# Mutational analysis of a nanobody designed against a deazaflavin-dependent oxidoreductase

The starting design is a nanobody that uses both its complementarity-determining regions (CDRs) and its framework to engage a nitroreductase-family deazaflavin-dependent oxidoreductase from Actinomycetes. All structures and binding effects described here are model predictions, not experimental findings.

Target sequence (possibly a single domain): MTNDRKRPGQATRAFNRFARTLAGKRAMPVWALVHHVGRTSGKAYATPVAVLPAPDAFYVALPWGRGTDWVRNLRAAGGGRMVWKGTTYDVSEPTFVEKAEVLAIADPFRRQVLTRWALSDFLRVRRVPAGRF

Starting nanobody: QVQLVESGGGLVQAGGSLRLSCAASRSGIRILIMGWYRQAPGKQRELVADIYRNGGTIYADSVKGRFTIARDNAKNTAYLQMNSLKPEDTAVYYCNAYISSRTGGSLWGQGTQVTVSS

Structure prediction before any mutation:
Amino acid sequence: MTNDRKRPGQATRAFNRFARTLAGKRAMPVWALVHHVGRTSGKAYATPVAVLPAPDAFYVALPWGRGTDWVRNLRAAGGGRMVWKGTTYDVSEPTFVEKAEVLAIADPFRRQVLTRWALSDFLRVRRVPAGRF
Amino acid sequence: QVQLVESGGGLVQAGGSLRLSCAASRSGIRILIMGWYRQAPGKQRELVADIYRNGGTIYADSVKGRFTIARDNAKNTAYLQMNSLKPEDTAVYYCNAYISSRTGGSLWGQGTQVTVSS
Repeated sequence: MTNDRKRPGQATRAFNRFARTLAGKRAMPVWALVHHVGRTSGKAYATPVAVLPAPDAFYVALPWGRGTDWVRNLRAAGGGRMVWKGTTYDVSEPTFVEKAEVLAIADPFRRQVLTRWALSDFLRVRRVPAGRF
Repeated sequence: QVQLVESGGGLVQAGGSLRLSCAASRSGIRILIMGWYRQAPGKQRELVADIYRNGGTIYADSVKGRFTIARDNAKNTAYLQMNSLKPEDTAVYYCNAYISSRTGGSLWGQGTQVTVSS
């Protein structure tokens, strides 16, 4: 399976709408909000993303590939903020990483899920807490 | 070394207004995000508002419609207009500047007390 699942399906769009409501909340530890601004418009957005946290980083799943608006916006800015478990983090150094790096830090359950899934694009960001969201 | 200089706090009655200012000590640096966090006694520091260099803004839900953040990129200065103040807005307000350096993290101001009496 490959990363050519870049288009959302109906079930995926419904899930994304649900996740946007809950992402970044203290009770939703797998989900975070990425705050980013449009490169041209200047408008602010919050995009729900799935993360695997590490002590000084977030590993962010890119099910829609590397070219989505939020990825481009975050990389153009060289960082931004993310909200996870009710805390705002300064995030910096957005770097595309191979799945192998993510598997190395994943718990056994997530490693098995990631191995079966066709999810191959990941973004690593450094994180430092800034305050409650 | 860049420092943030804050001003504009004080005591105000509920329903009143205050304007906070935060200036970076150097005007020639590019600051990605300027903003305010606040901390009430016994509570965690929380985001109030952020403004990106290109003008995009993010507000906490509790302040939307009442607070307005703006920045002057030439002066590396941000302003927080706080209208319709409530007693629950009472806190120390900290200016924050994120330069998006490879060293990570933000710069923090010294904090400005805002007290809203009922």

Numbering is sequential along each chain and follows no antibody scheme. Target R81 is surrounded by the binder's I33, Y37, D50 and N96, with D50 forming a salt bridge. CDR2 lies against the strands bearing target H35, V37 and A44, while CDR3 reaches target G80, D90 and V91. Framework residues R45 and L47 make backbone hydrogen bonds with target R132.

Every mutation is made in the binder and compared with the baseline, the best design so far.

## 1. I to T at position 33

Set against the baseline, I to T at position 33 is at a large predicted disadvantage. The CDR1 isoleucine rests against target G80 and R81, whereas the mutant cannot be placed reliably on the target. Threonine is smaller and more polar, so it may cover the aliphatic stem of R81 poorly.

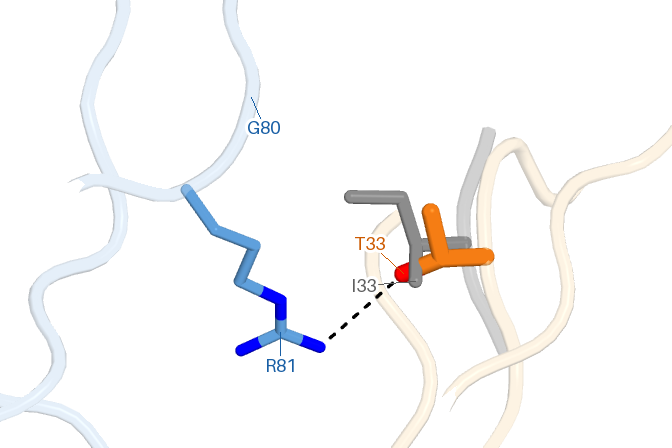
I to T at position 33 beside target G80 and R81, with the old side chain gray, the new one orange and target residues blue. Only one of the repeated predictions is pictured each time, with dashes for its possible hydrogen bonds; the text follows the consensus of the predictions, so the two can differ.

## 2. Y to N at position 98

Modelling Y to N at position 98 leaves binding about the same, and the baseline stands. The CDR3 tyrosine contacts target G80 and D90 and hydrogen-bonds to the backbone of V91; asparagine only grazes G80. Binder Y37 also loses its hydrogen bond to target R81. The tie suggests that the tyrosine's contacts bring little net benefit.

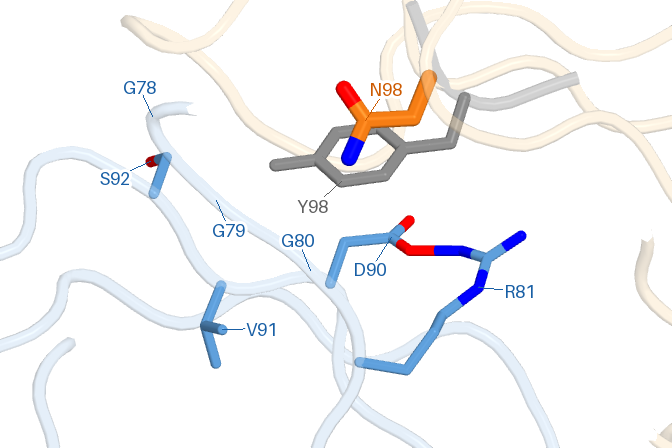
Y to N at position 98, with target G78 to R81 and D90 to S92.

## 3. Y to F at position 98

The mutant with Y to F at position 98 is predicted to bind better and becomes the baseline. Removing the hydroxyl removes the hydrogen bond to target V91, and the ring now lies against target G79. Binder Y37 loses its contacts with target R81 and T88, while N54 gains one with target G42. Glycines leave their backbone exposed, which plausibly suits a flat, nonpolar ring with no hydroxyl to accommodate.

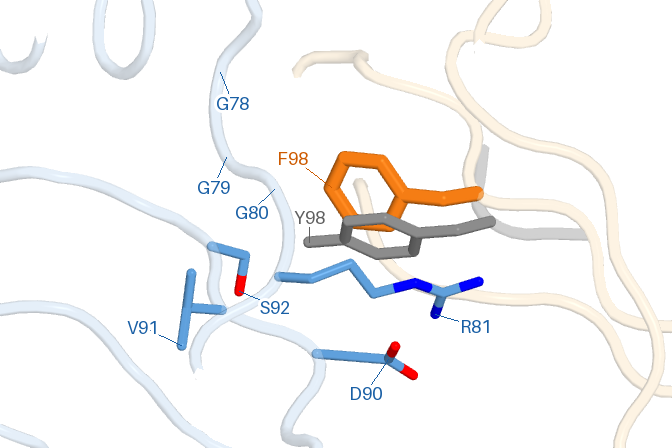
Y to F at position 98, with target G78 to R81 and D90 to S92.

## 4. N to G at position 54

If N to G is introduced at position 54, predicted binding improves, and the mutation is carried forward. The CDR2 asparagine contacts target V37 and G42 and hydrogen-bonds to the backbone of G38, whereas glycine merely brushes target S41 and G42. Lost contacts cannot account for a gain, but glycine may let the CDR2 turn adopt a less strained shape.

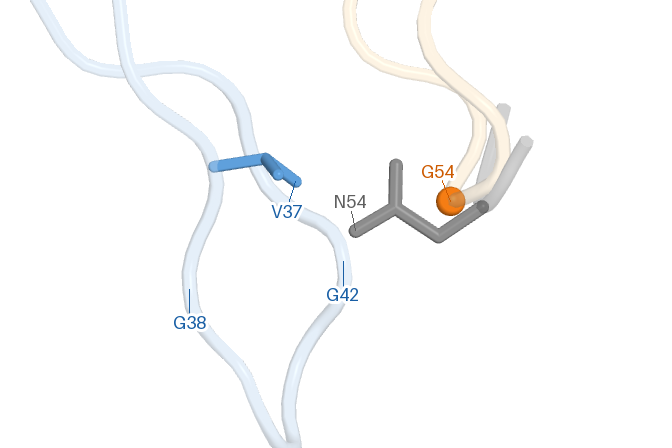
N to G at position 54, with target V37, G38 and G42.

## 5. R to S at position 53

Predicted affinity falls with R to S at position 53, so arginine stays. Neither side chain has a lasting contact with the target. Elsewhere, binder Y37 regains its hydrogen bond to target R81 and F98 reaches target G80, while E46 loses contact with target R132. These mixed changes do not explain the decline.

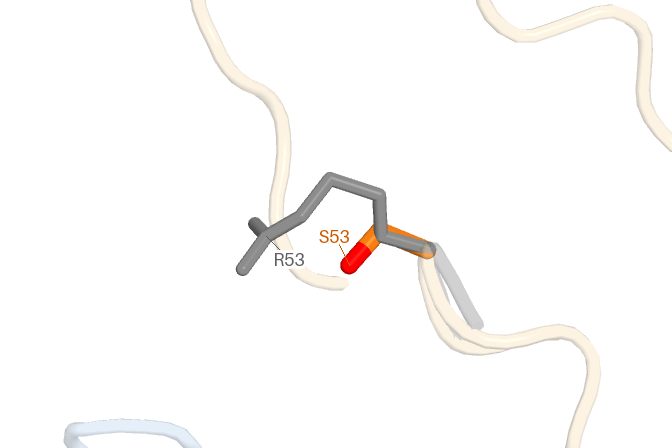
R to S at position 53, with the old binder laid onto the new pose and no target residue near enough to draw.

## 6. G to D at position 56

Between G to D at position 56 and the baseline, the predicted advantage goes to the mutant, which is adopted. Glycine only skims target G42 and A44, but aspartate sits against A44 and hydrogen-bonds to its backbone. The interface also shifts: binder S101 gains a backbone hydrogen bond with target A77, and Y37 and F98 settle against target R81 and G80, although I33, I58 and F98 each lose a contact. A side chain here probably helps seat CDR2 on the target strand.

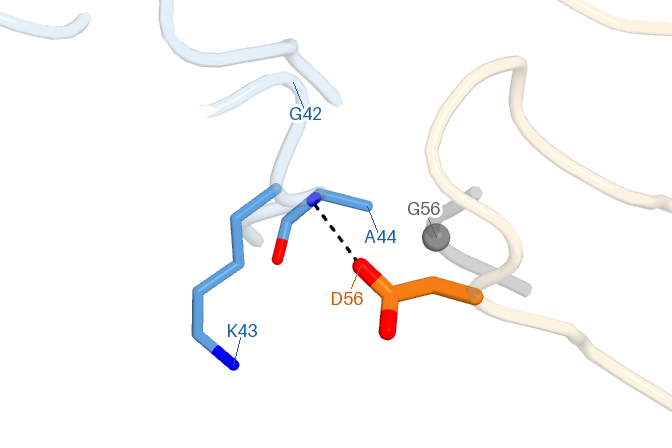
G to D at position 56, with target G42, K43 and A44.

## 7. G to A at position 104

In the model, G to A at position 104 impairs binding, and the baseline is kept. The glycine's backbone hydrogen bond with target G78 disappears, as do those from binder S101 to target G78 and from T103 to target E93. A new bond from binder S106 to target D90 evidently does not compensate. The added methyl may disfavor the CDR3 conformation that aligns these backbone groups.

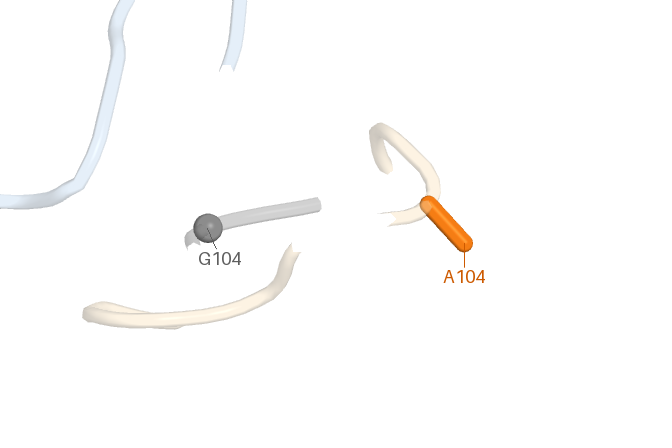
G to A at position 104, with the old binder laid onto the new pose and no target residue near enough to draw.

## 8. R to G at position 102

The mutant with R to G at position 102 is predicted to bind worse and is dropped. Both residues make only glancing contact with target G78, but binder S101 loses its backbone bond with target A77, and Y37 loses contact with target R81. Glycine may make CDR3 too flexible here.

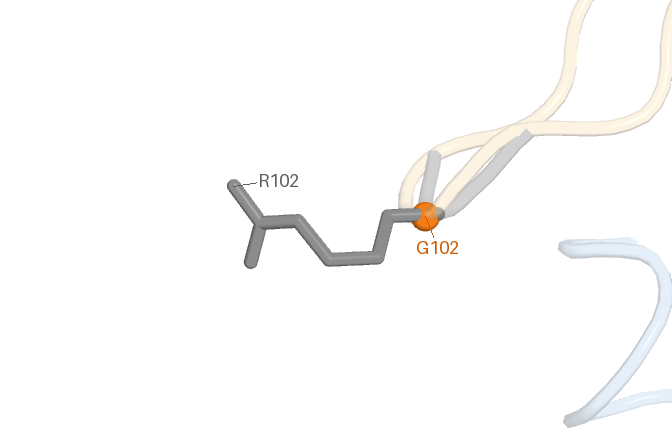
R to G at position 102, with no target residue near enough to draw.

## 9. G to D at position 28

If G to D is introduced at position 28, predicted binding is severely impaired, so glycine remains. Neither residue engages the target consistently. Binder I33 gains contact with target V37, and S101 loses its backbone bond with target G78. These changes hardly explain so large a loss, which may originate in the shape of CDR1.

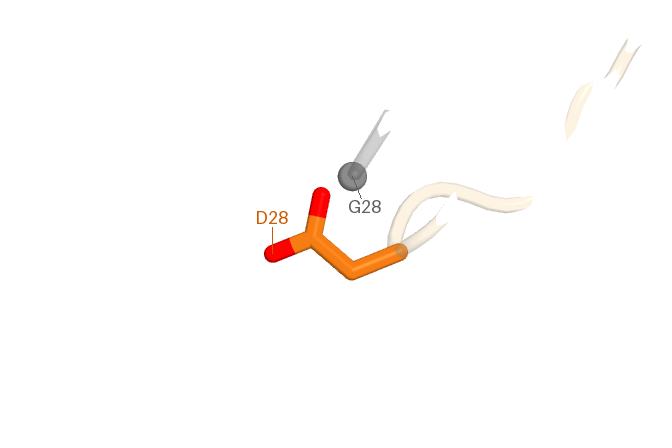
G to D at position 28, with no target residue near enough to draw.

## 10. T to L at position 103

Predicted affinity goes down with T to L at position 103, and the mutant is set aside. Threonine lies against target E93 and shares a backbone hydrogen bond with it; leucine keeps neither interaction. Binder S101 and G104 also lose their bonds with target G78. The small, branched threonine may help position this whole stretch of CDR3.

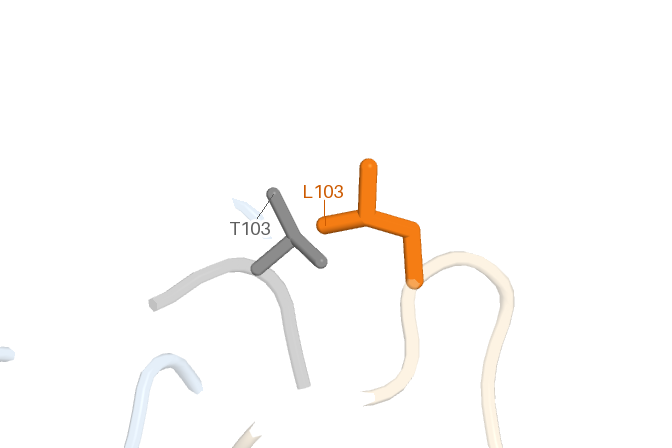
T to L at position 103, with the old binder laid onto the new pose and no target residue near enough to draw.

## 11. T to D at position 103

Comparing T to D at position 103 with the baseline, the prediction favors the baseline by a wide margin. As with leucine, the interactions with target E93 and the neighboring bonds to G78 vanish. Repulsion between aspartate and E93 could explain why this loss is the larger of the two.

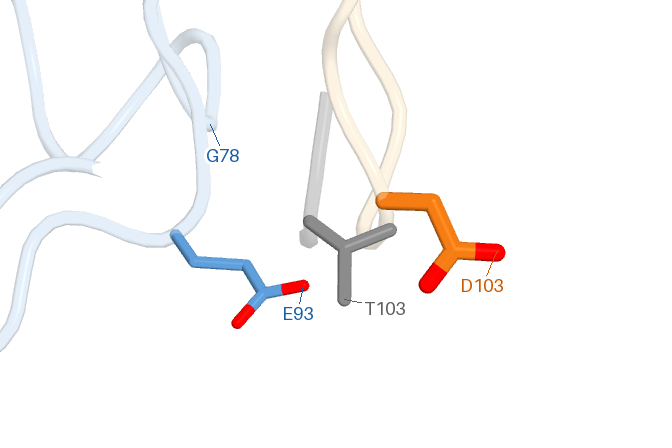
T to D at position 103, with target G78 and E93.

## 12. Y to F at position 52

When Y to F is modelled at position 52, binding appears greatly impaired, and tyrosine is retained. The CDR2 tyrosine lies across target V37 and A44, but the mutant has no dependable binding orientation. The hydroxyl therefore seems important. It bonds to the backbone of target H35 in the starting design, but that bond is not seen in the baseline, so its role is uncertain.

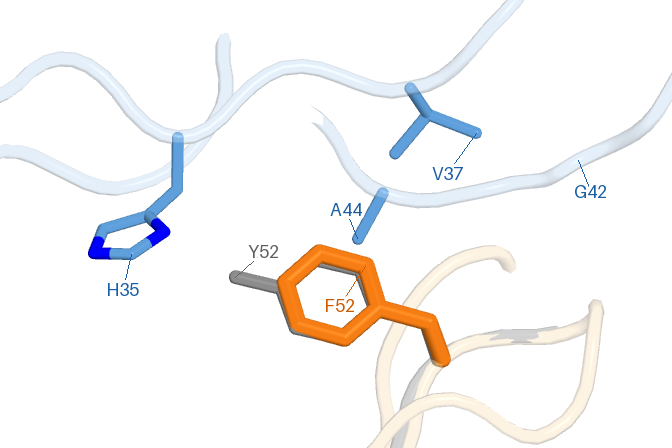
Y to F at position 52, with target H35, V37, G42 and A44.

## 13. D to E at position 56

The mutant with D to E at position 56 shows no clear predicted gain or loss, so aspartate stays. Glutamate still rests against target A44 but lacks the hydrogen bond to its backbone. The advantage over glycine may thus come from what the two acids share, contact with A44 or negative charge, more than from that bond.

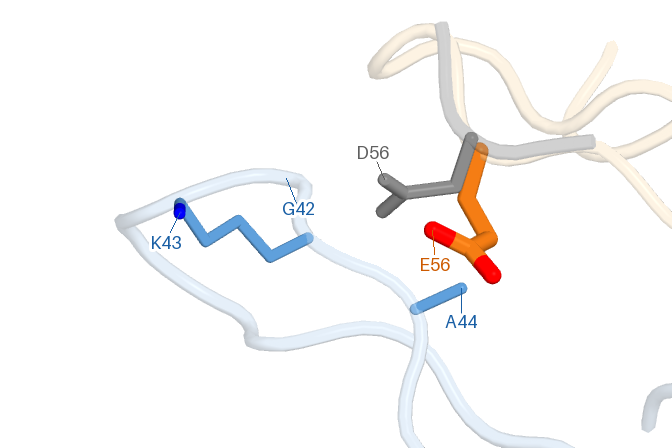
D to E at position 56, with target G42, K43 and A44.

## 14. I to F at position 99

Introducing I to F at position 99 weakens predicted binding, leaving the baseline unchanged. Either residue is only marginally in contact with target A77. Binder S101 loses its bond with target G78 and Y37 its contact with target R81, while I33 gains contact with target V37. The larger ring may displace CDR3 without adding useful surface.

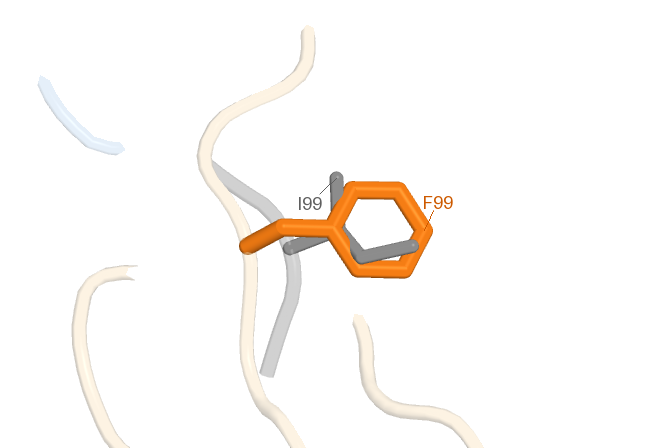
I to F at position 99, with no target residue near enough to draw.

## 15. Y to E at position 52

Predicted affinity drops sharply with Y to E at position 52, and the mutant is rejected. The model no longer finds a convincing arrangement of the complex. A charged, flexible side chain is probably a poor substitute for a ring covering the nonpolar target residues V37 and A44.

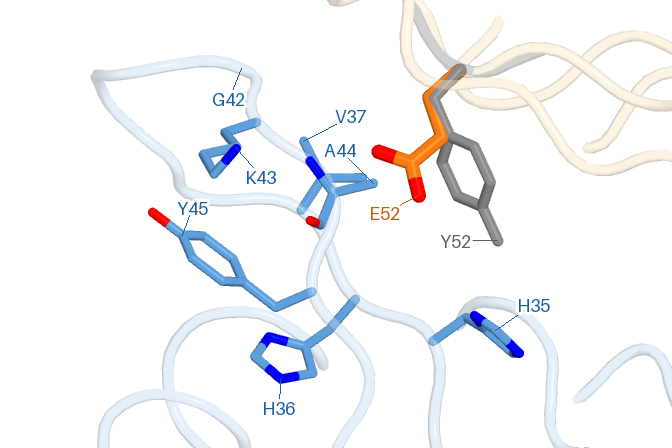
Y to E at position 52, with the mutant laid onto the earlier design's pose, beside target H35 to V37 and G42 to Y45.

## 16. Y to V at position 52

Y to V at position 52 trails the baseline by a large predicted margin and is not kept. Valine still contacts target V37 and A44, although binder Y37 loses contact with target R81. Nonpolar contact alone thus seems insufficient. Taken together, the substitutions here suggest a need for tyrosine's combination of reach and hydroxyl.

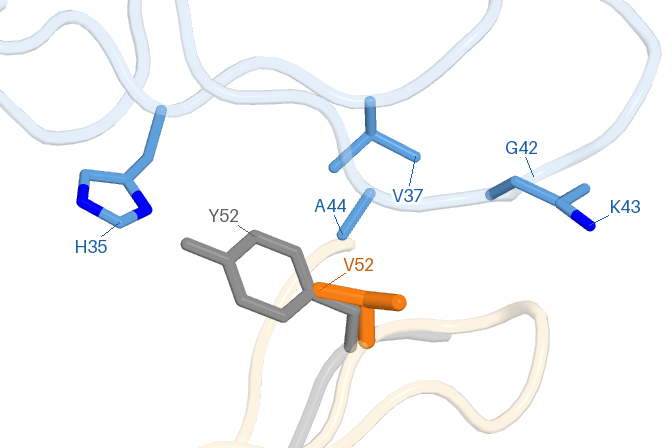
Y to V at position 52, with target H35, V37 and G42 to A44.

## 17. F to W at position 98

Modelling F to W at position 98 greatly impairs binding, so phenylalanine remains. Its ring fits against target G79 and G80, whereas the tryptophan mutant cannot be positioned with confidence. Since the smaller asparagine is tolerated in the starting design, excess bulk is a likely cause.

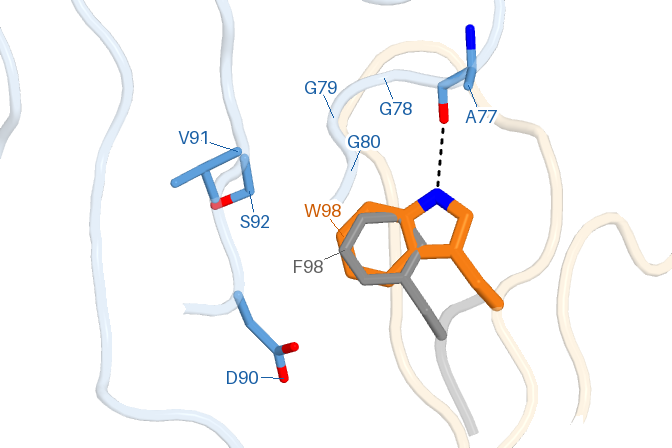
F to W at position 98, with target A77 to G80 and D90 to S92.

## 18. I to E at position 58

The mutant with I to E at position 58 is predicted to bind far worse and is discarded. Isoleucine meets the aromatic ring of target F133, while the mutant yields no trustworthy complex. Glutamate probably replaces a hydrophobic contact with a charge that is costly to bury.

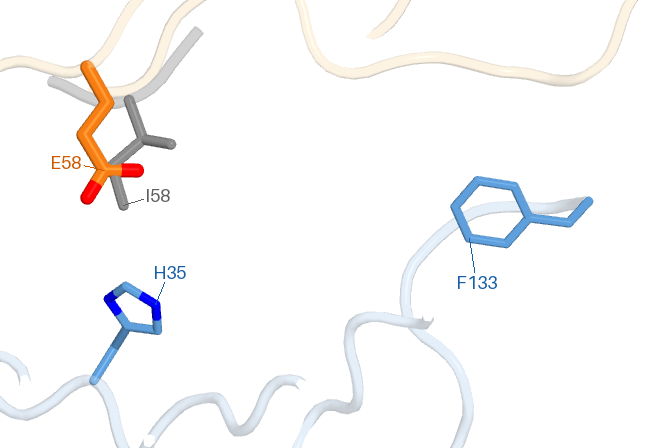
I to E at position 58, with target H35 and F133.

## The final design and what the target wants

The best design carries Y to F at position 98, N to G at position 54 and G to D at position 56. It is predicted to bind far better than the starting nanobody, and its interface is modelled with confidence.

Final nanobody: QVQLVESGGGLVQAGGSLRLSCAASRSGIRILIMGWYRQAPGKQRELVADIYRGGDTIYADSVKGRFTIARDNAKNTAYLQMNSLKPEDTAVYYCNAFISSRTGGSLWGQGTQVTVSS

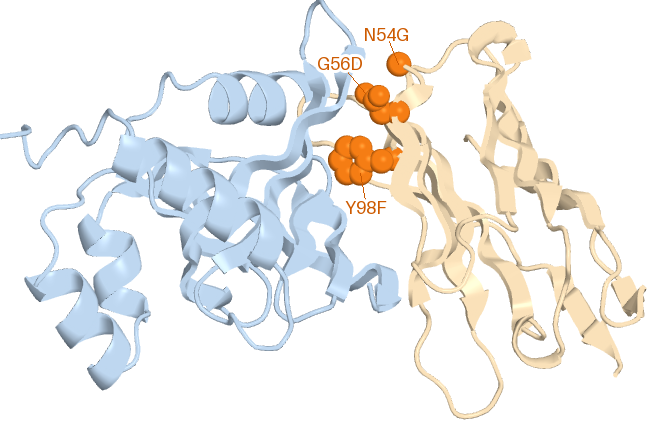
The final complex, with the target pale blue, the binder pale orange and the side chains that differ from the start as orange spheres.

The predictions favor a binder that surrounds target R81 with nonpolar contact from I33 and Y37, a salt bridge from D50 and a hydrogen bond from N96. Of these only position 33 is tested, and the framework bonds to target R132 are likewise unprobed. Three further sites favor tyrosine at 52 over target V37 and A44, isoleucine at 58 against target F133, and phenylalanine at 98 on target G79 and G80. Glycine suits position 54, and either acidic residue suits 56.

In CDR3, the predictions favor preserving the backbone bonds from S101, T103 and G104 to target A77, G78 and E93. Binder G28, R53, I99 and R102 are also best retained, despite making little or no direct contact. The changes to avoid are polar replacements at 33 and 58, loss of the tyrosine at 52, extra bulk at 98, 99, 103 or 104, and an acidic side chain at 28 or facing target E93.